# Antibody Fv variants against HypC

The target is the hydrogenase expression/formation protein HypC from Pseudomonadota.

Target sequence: MCLAVPSQVVAVGEGTAVVEAFGRRREVSLLLLDAPVVPGDYVLVQAGGFAYEKVEPKRAREALAEIEALLGEGGEAPDGAVGW

Starting Fv, numbered sequentially along each chain: VH: QVQLTESGPGLVAPSQSLSITCTVSGFSLTLYEVHWVRQPPGKGLEWLVVIQFDDNKYYNSALKSRLSISKDNSKSQVFLKMNSLQTDDTAMYYCARDLYLDYWGQGTTLTVSS VL: DIELTQSPATLSVTPGDSVSLSCRASQSISDYLHWYQQKSHESPRLLIKYADEKVSGIPSRFSGSGSGTDFTLSINSVETEDFGMYFCQQGDSPPWTFGGGTKLEIK

Predicted complex (target, then binder):
Amino acid sequence: MCLAVPSQVVAVGEGTAVVEAFGRRREVSLLLLDAPVVPGDYVLVQAGGFAYEKVEPKRAREALAEIEALLGEGGEAPDGAVGW
Amino acid sequence: QVQLTESGPGLVAPSQSLSITCTVSGFSLTLYEVHWVRQPPGKGLEWLVVIQFDDNKYYNSALKSRLSISKDNSKSQVFLKMNSLQTDDTAMYYCARDLYLDYWGQGTTLTVSS
Amino acid sequence: DIELTQSPATLSVTPGDSVSLSCRASQSISDYLHWYQQKSHESPRLLIKYADEKVSGIPSRFSGSGSGTDFTLSINSVETEDFGMYFCQQGDSPPWTFGGGTKLEIK
């Protein structure tokens, strides 16, 4: 089972947040998320740019480390990855 | 190479208005917020105002009636306006990036004098 | 507005000394506390974000600690380039106020 790519919340607006994964930022909607977020939280993002689930930081960091290892050293994260 | 550069009038008479532009490069104003901070000569830092990625704004409580902020995302510019200048508005004015101000401009000096 | 009280106002030390700078908030700000260094005639420089997260390029002799209302910036073995002003700033709620600063100077 492949995990989606977690993104870290870096700023929170009204109904939206800016998230970051692998050095790239995007704005996402919080409409589908039923819990508040703060900077430092990790979220999963679905196609269309909606955050839909918070992920525990430990699990998020483990998932990101595994994805980075699969991409190899110096590789760029794919833009089309689930959640990203 | 993230950069912020302030551009302003330098010298202004009392009761006039200040307009300062912060021109940014190396990042997008649709993904980062920009703050204005001033420092009177020999004194500490005073936070003024922020414009967030979604155009939301917050102001220094004591200065709110005199401050306005706007931006043009496509030109990578943030605009600060301050009305009714007095001599104690003399300061270095900085723009800085993000919630924790990780990059600062060099600052521009404003002198308010007759 | 949240007030930040920095102490001492001035700290006179000899290079090689270790020091601690205090920042106290008037209400809990969790860990939303940032530290800046400003040398004479320069723009401020971010050292520590979120109380204890050192930013890239900051020497290892700098560290931050604390949460809630009491925060500390520590410098182990002060070097000559460390003299200058240090400011804290809260990032919990607007307005995002600064402390009054601590001047670190050579004894």

All structures and binding effects described here are computational predictions, not measurements.

## CDR-H2 and CDR-L1

The variant combining heavy-chain Y58D and light-chain Y32K is predicted to bind more strongly than the starting design. Light-chain Tyr32 only grazes target Val38 and Pro39, and its lysine replacement makes no lasting contact. Neither side chain at heavy-chain position 58 engages the target, so these contacts do not explain the gain. Both edits are kept in the current lead.

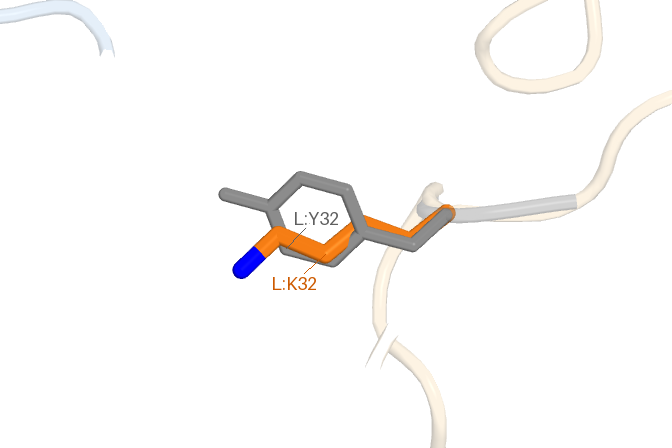
Light-chain Y32K, with the old binder laid onto the new pose and no target residue near enough to draw; close-ups show old side chains in gray, new ones in orange and target residues in blue. Here and below, any dashes link polar atoms that lie close in one sampled model; a bond that most other predictions lack is treated as absent in the text.

## The surface around target Val18 and Arg25

With heavy-chain L31M, F53L and D98T, predicted binding is greatly weakened relative to the current lead. In the lead, Leu31 (CDR-H1) rests against target Val18, Arg25 and Arg26, and its backbone hydrogen-bonds to Arg25. Phe53 (CDR-H2) covers target Ala11, Val12, Gly13, Val18 and Glu27, while Asp98 (CDR-H3) forms a salt bridge with Arg25. The variant cannot be placed reliably, perhaps because it gives up both an aromatic ring and a charge pair.

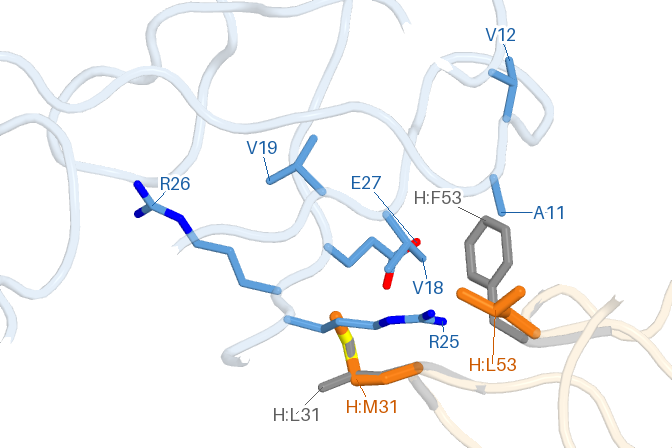
Heavy-chain F53L and L31M laid onto the earlier pose, with target Ala11, Val12, Val18, Arg25 and Glu27 among the residues drawn.

For heavy-chain L31V, Y32R and F53R, the predicted outcome is weaker binding. Tyr32 (CDR-H1) lies against target Arg25 in the lead, but the variant docks differently. Val31 meets target Phe22, Glu68 and Leu71, Arg32 also touches Phe22, and Arg53 lies against target Trp84 and hydrogen-bonds to its backbone. These new contacts apparently do not make up for the original ones.

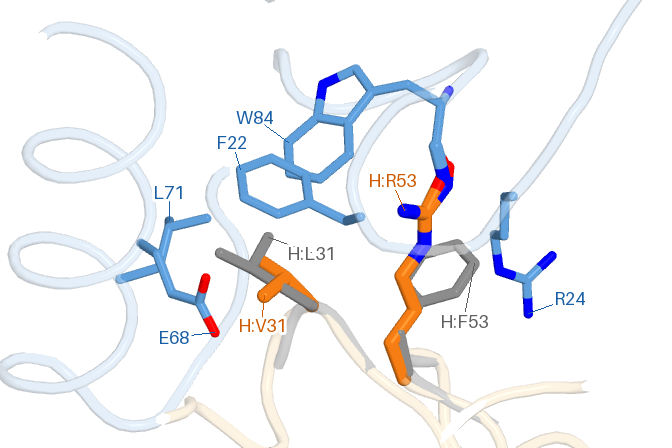
Heavy-chain F53R and L31V near target Phe22, Glu68, Leu71 and Trp84, with the old binder laid onto the new pose.

Heavy-chain L31R with Y32I is expected to bind much worse, and no dependable pose emerges. An arginine in place of Leu31 would bring positive charge toward target Arg25 and Arg26, while isoleucine lacks the flat ring that Tyr32 offers Arg25. Either could contribute.

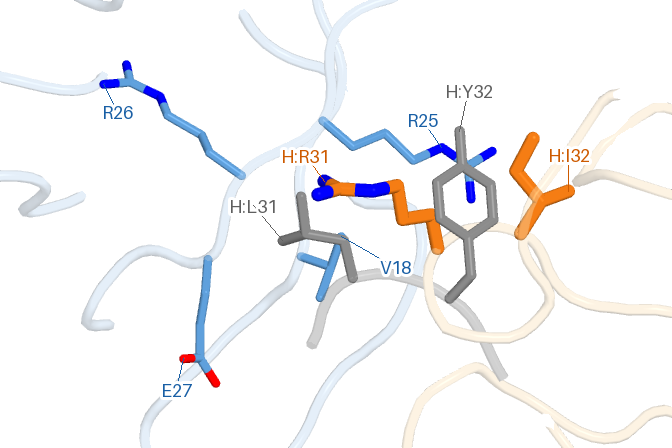
Heavy-chain L31R and Y32I with target Val18, Arg25, Arg26 and Glu27.

## The target loop at Gly13 and its neighboring strands

Introduced together, heavy-chain F53Y and D55G and light-chain S30D improve predicted binding. Tyr53 keeps the packing of phenylalanine and extends it to target Ala17. It also gains hydrogen bonds to the backbone of target Gly13 and Thr16 and to the Thr16 side chain. The other two positions make no lasting contact before or after. The added hydroxyl is thus the likeliest source of the gain, although no variant isolates it. All three edits enter the current lead.

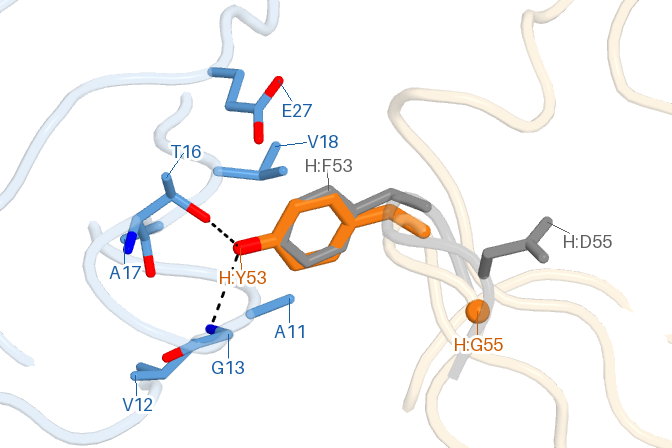
Heavy-chain F53Y and D55G with target residues including Gly13, Thr16, Ala17 and Val18.

The heavy-chain L31P and Y53N variant is modelled as a far weaker binder than the current lead. Its position on the target is uncertain. Proline constrains the backbone where Leu31 hydrogen-bonds to target Arg25, and asparagine is probably too short to reproduce both the packing and the hydrogen bonds of Tyr53.

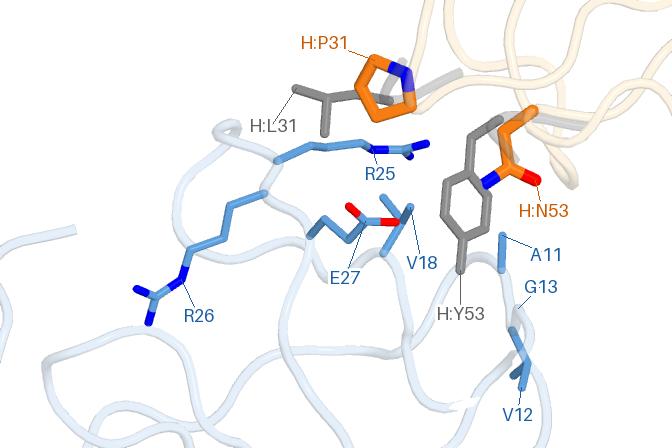
Heavy-chain Y53N and L31P with target residues including Gly13, Val18, Arg25 and Glu27.

Heavy-chain L31Q with E33V sharply lowers predicted binding and leaves the pose unresolved. Leu31, which in this lead also reaches target Glu27, gives way to a polar amide that may suit Val18 less well. Glu33 has no persistent target contact, but it could help shape CDR-H1.

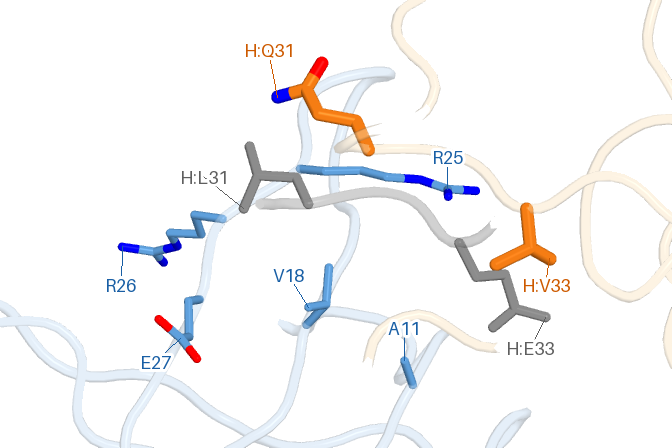
Heavy-chain L31Q and E33V with target Ala11, Val18, Arg25, Arg26 and Glu27.

For heavy-chain Y32D, Y53M and D54T, the predicted effect on binding is strongly negative. Both tyrosine rings are lost, along with the Tyr53 hydroxyl, whereas Asp54 (CDR-H2) only brushes target Gly13 and Glu14. Aspartate at position 32 might in principle pair with target Arg25, but no reliable complex is found to support that.

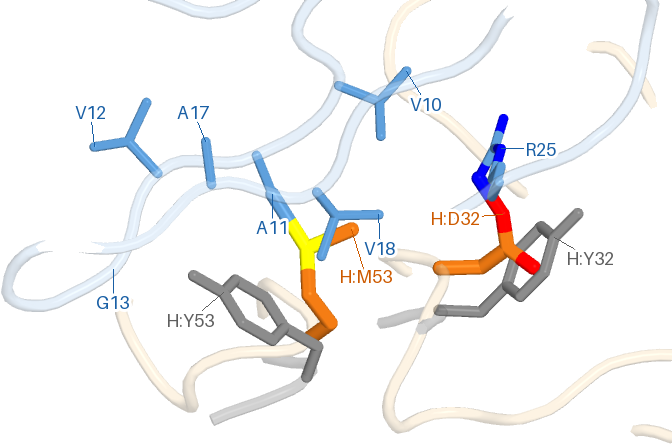
Heavy-chain Y53M and Y32D with target residues including Ala11, Gly13, Val18 and Arg25.

Heavy-chain Y32F, Y53M and D98F are predicted to give much worse binding, again without a trustworthy pose. Position 32 stays aromatic, but phenylalanine cannot replace the salt bridge from Asp98 to target Arg25. Methionine is also a poor substitute for the hydrogen-bonding ring of Tyr53.

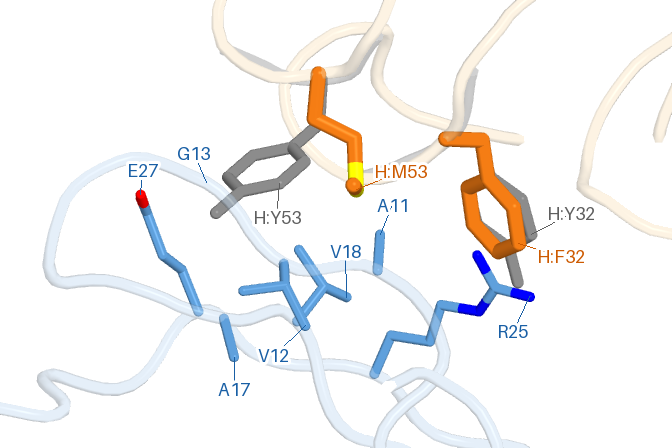
Heavy-chain Y53M and Y32F laid onto the earlier pose, with target residues including Gly13, Ala17, Val18 and Arg25.

Combining heavy-chain Y32F and Y53W with light-chain K32Y severely impairs predicted binding. No convincing pose results, even though both heavy-chain positions remain aromatic. Tryptophan is bulkier than tyrosine and may not fit or hydrogen-bond beside target Gly13 and Thr16. The light-chain edit undoes part of an earlier favorable pair, which further clouds the cause.

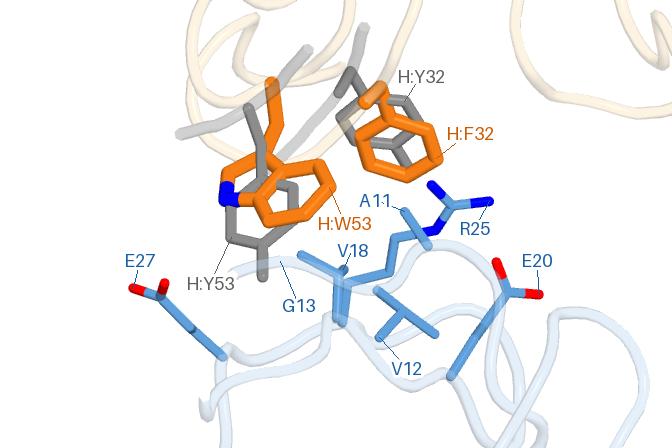
Heavy-chain Y53W and Y32F with target residues including Gly13, Val18, Glu20 and Arg25.

## CDR-H2 and CDR-L3

The variant with heavy-chain Q52R and light-chain P94Y is computed to be a stronger binder than the current lead. Neither position holds a contact with the target before or after, so the contacts offer no explanation. An indirect effect is possible, since heavy-chain position 52 adjoins Tyr53. Both edits are carried forward.

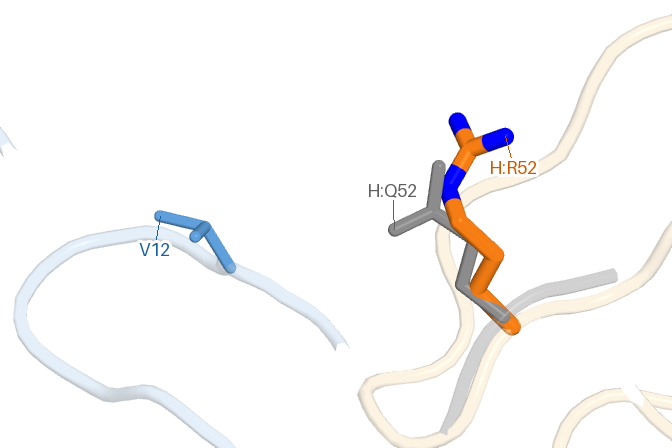
Heavy-chain Q52R with target Val12.

## CDR-H1 and the target's Arg25 strand

With heavy-chain L31W, Y32R and D54N, predicted binding falls far below that of the current lead. Trp31 keeps the backbone hydrogen bond to target Arg25 and reaches target Asp79 and Gly80. Arg32 forms salt bridges with target Glu20 and Asp79 and a hydrogen bond to the Gly23 backbone, but sits close to the like-charged Arg25. Asn54 loses the slight contact made by aspartate.

As the pose shifts, heavy-chain Leu99 meets target Val10 and Pro39, and light-chain Tyr50 meets target Gly40. Heavy-chain Tyr53, however, loses its packing on target Val12 and Gly13 and its hydrogen bond to Gly13. That loss and the charge repulsion may outweigh the added contacts.

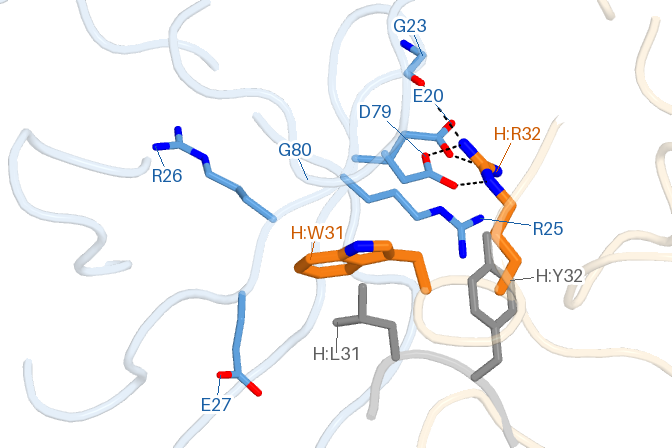
Heavy-chain L31W and Y32R with target residues including Glu20, Gly23, Arg25 and Asp79.

The computed binding outlook for heavy-chain T30Q with L31K is very unfavorable, and the model cannot settle on a pose. Thr30 has only a glancing contact with target Val18. Lysine in place of Leu31 would trade a branched hydrophobic group for a positive charge near target Arg25 and Arg26.

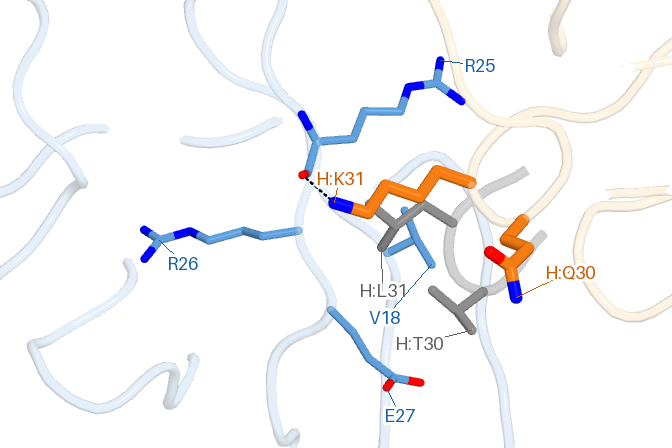
Heavy-chain L31K and T30Q with target Val18, Arg25, Arg26 and Glu27.

Heavy-chain L31N with Y100N is expected to bind much worse. Asn31 still touches target Arg25 and keeps the backbone hydrogen bond, but the packing on Val18, Arg26 and Glu27 disappears. In CDR-H3, Asn100 loses the faint Arg25 contact of Tyr100. This suggests that the leucine side chain matters beyond the backbone bond, though the two edits cannot be separated.

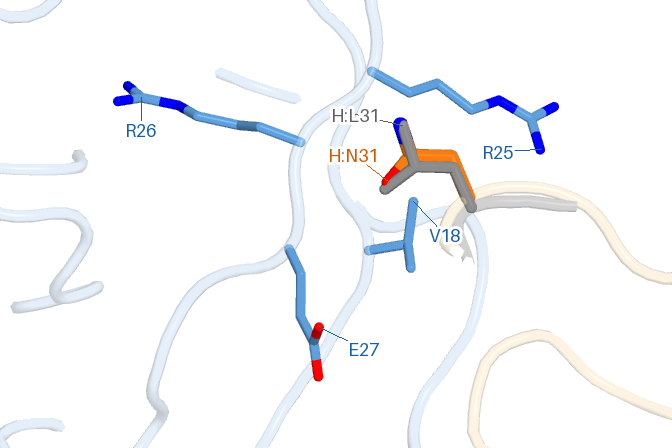
Heavy-chain L31N with target Val18, Arg25, Arg26 and Glu27.

Introducing heavy-chain L31E and Y32K greatly impairs predicted binding, and no credible pose is obtained. Glutamate might complement the target's arginines, but it would also lie near target Val18 and Glu27. Lysine would put a positive charge where the Tyr32 ring rests on Arg25.

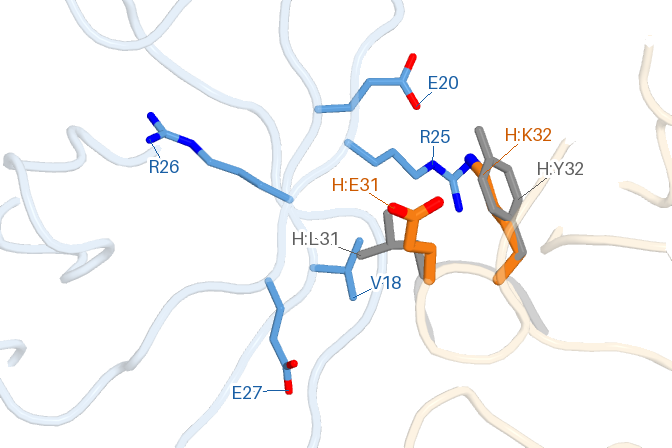
Heavy-chain L31E and Y32K laid onto the earlier pose, with target Val18, Glu20, Arg25, Arg26 and Glu27.

## The complete interface

The best design carries heavy-chain Q52R, F53Y, D55G and Y58D and light-chain S30D, Y32K and P94Y. It is predicted to bind far better than the start, with moderate confidence in the modelled interface.

Final sequence: VH: QVQLTESGPGLVAPSQSLSITCTVSGFSLTLYEVHWVRQPPGKGLEWLVVIRYDGNKDYNSALKSRLSISKDNSKSQVFLKMNSLQTDDTAMYYCARDLYLDYWGQGTTLTVSS VL: DIELTQSPATLSVTPGDSVSLSCRASQSIDDKLHWYQQKSHESPRLLIKYADEKVSGIPSRFSGSGSGTDFTLSINSVETEDFGMYFCQQGDSYPWTFGGGTKLEIK

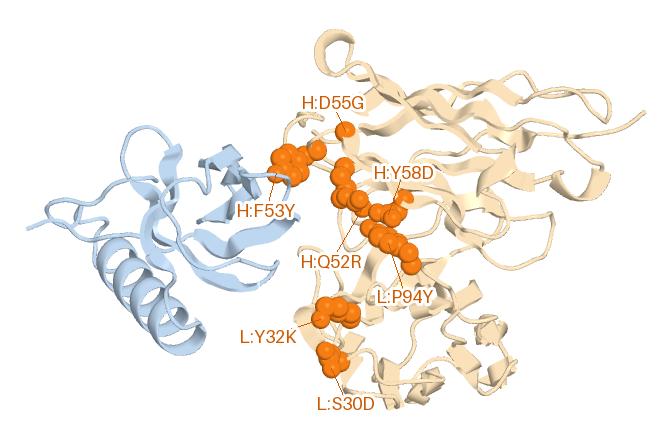
The final complex, with the target in pale blue, the binder in pale orange and side chains that differ from the start as orange spheres.

The predictions favor an interface carried by four heavy-chain positions. Position 53 suits tyrosine, which packs across target Ala11 to Gly13, Ala17, Val18 and Glu27 while hydrogen-bonding to Gly13 and Thr16. Position 31 suits leucine, a medium-sized hydrophobic side chain spanning target Val18 and Arg25 to Glu27. Target Arg25 is held by that residue's backbone, the ring of Tyr32 and the negative charge of Asp98.

The predictions argue against replacing Leu31, even with another hydrophobic residue, or Tyr32, even with phenylalanine. They also disfavor positive charge beside target Arg25, removal of Asp98, and a nonaromatic or bulkier residue at position 53. Every variant changes several residues, so these preferences are inferences. Apart from F53Y, the retained edits all lie at positions without lasting target contact, making such positions the more promising place for further variation.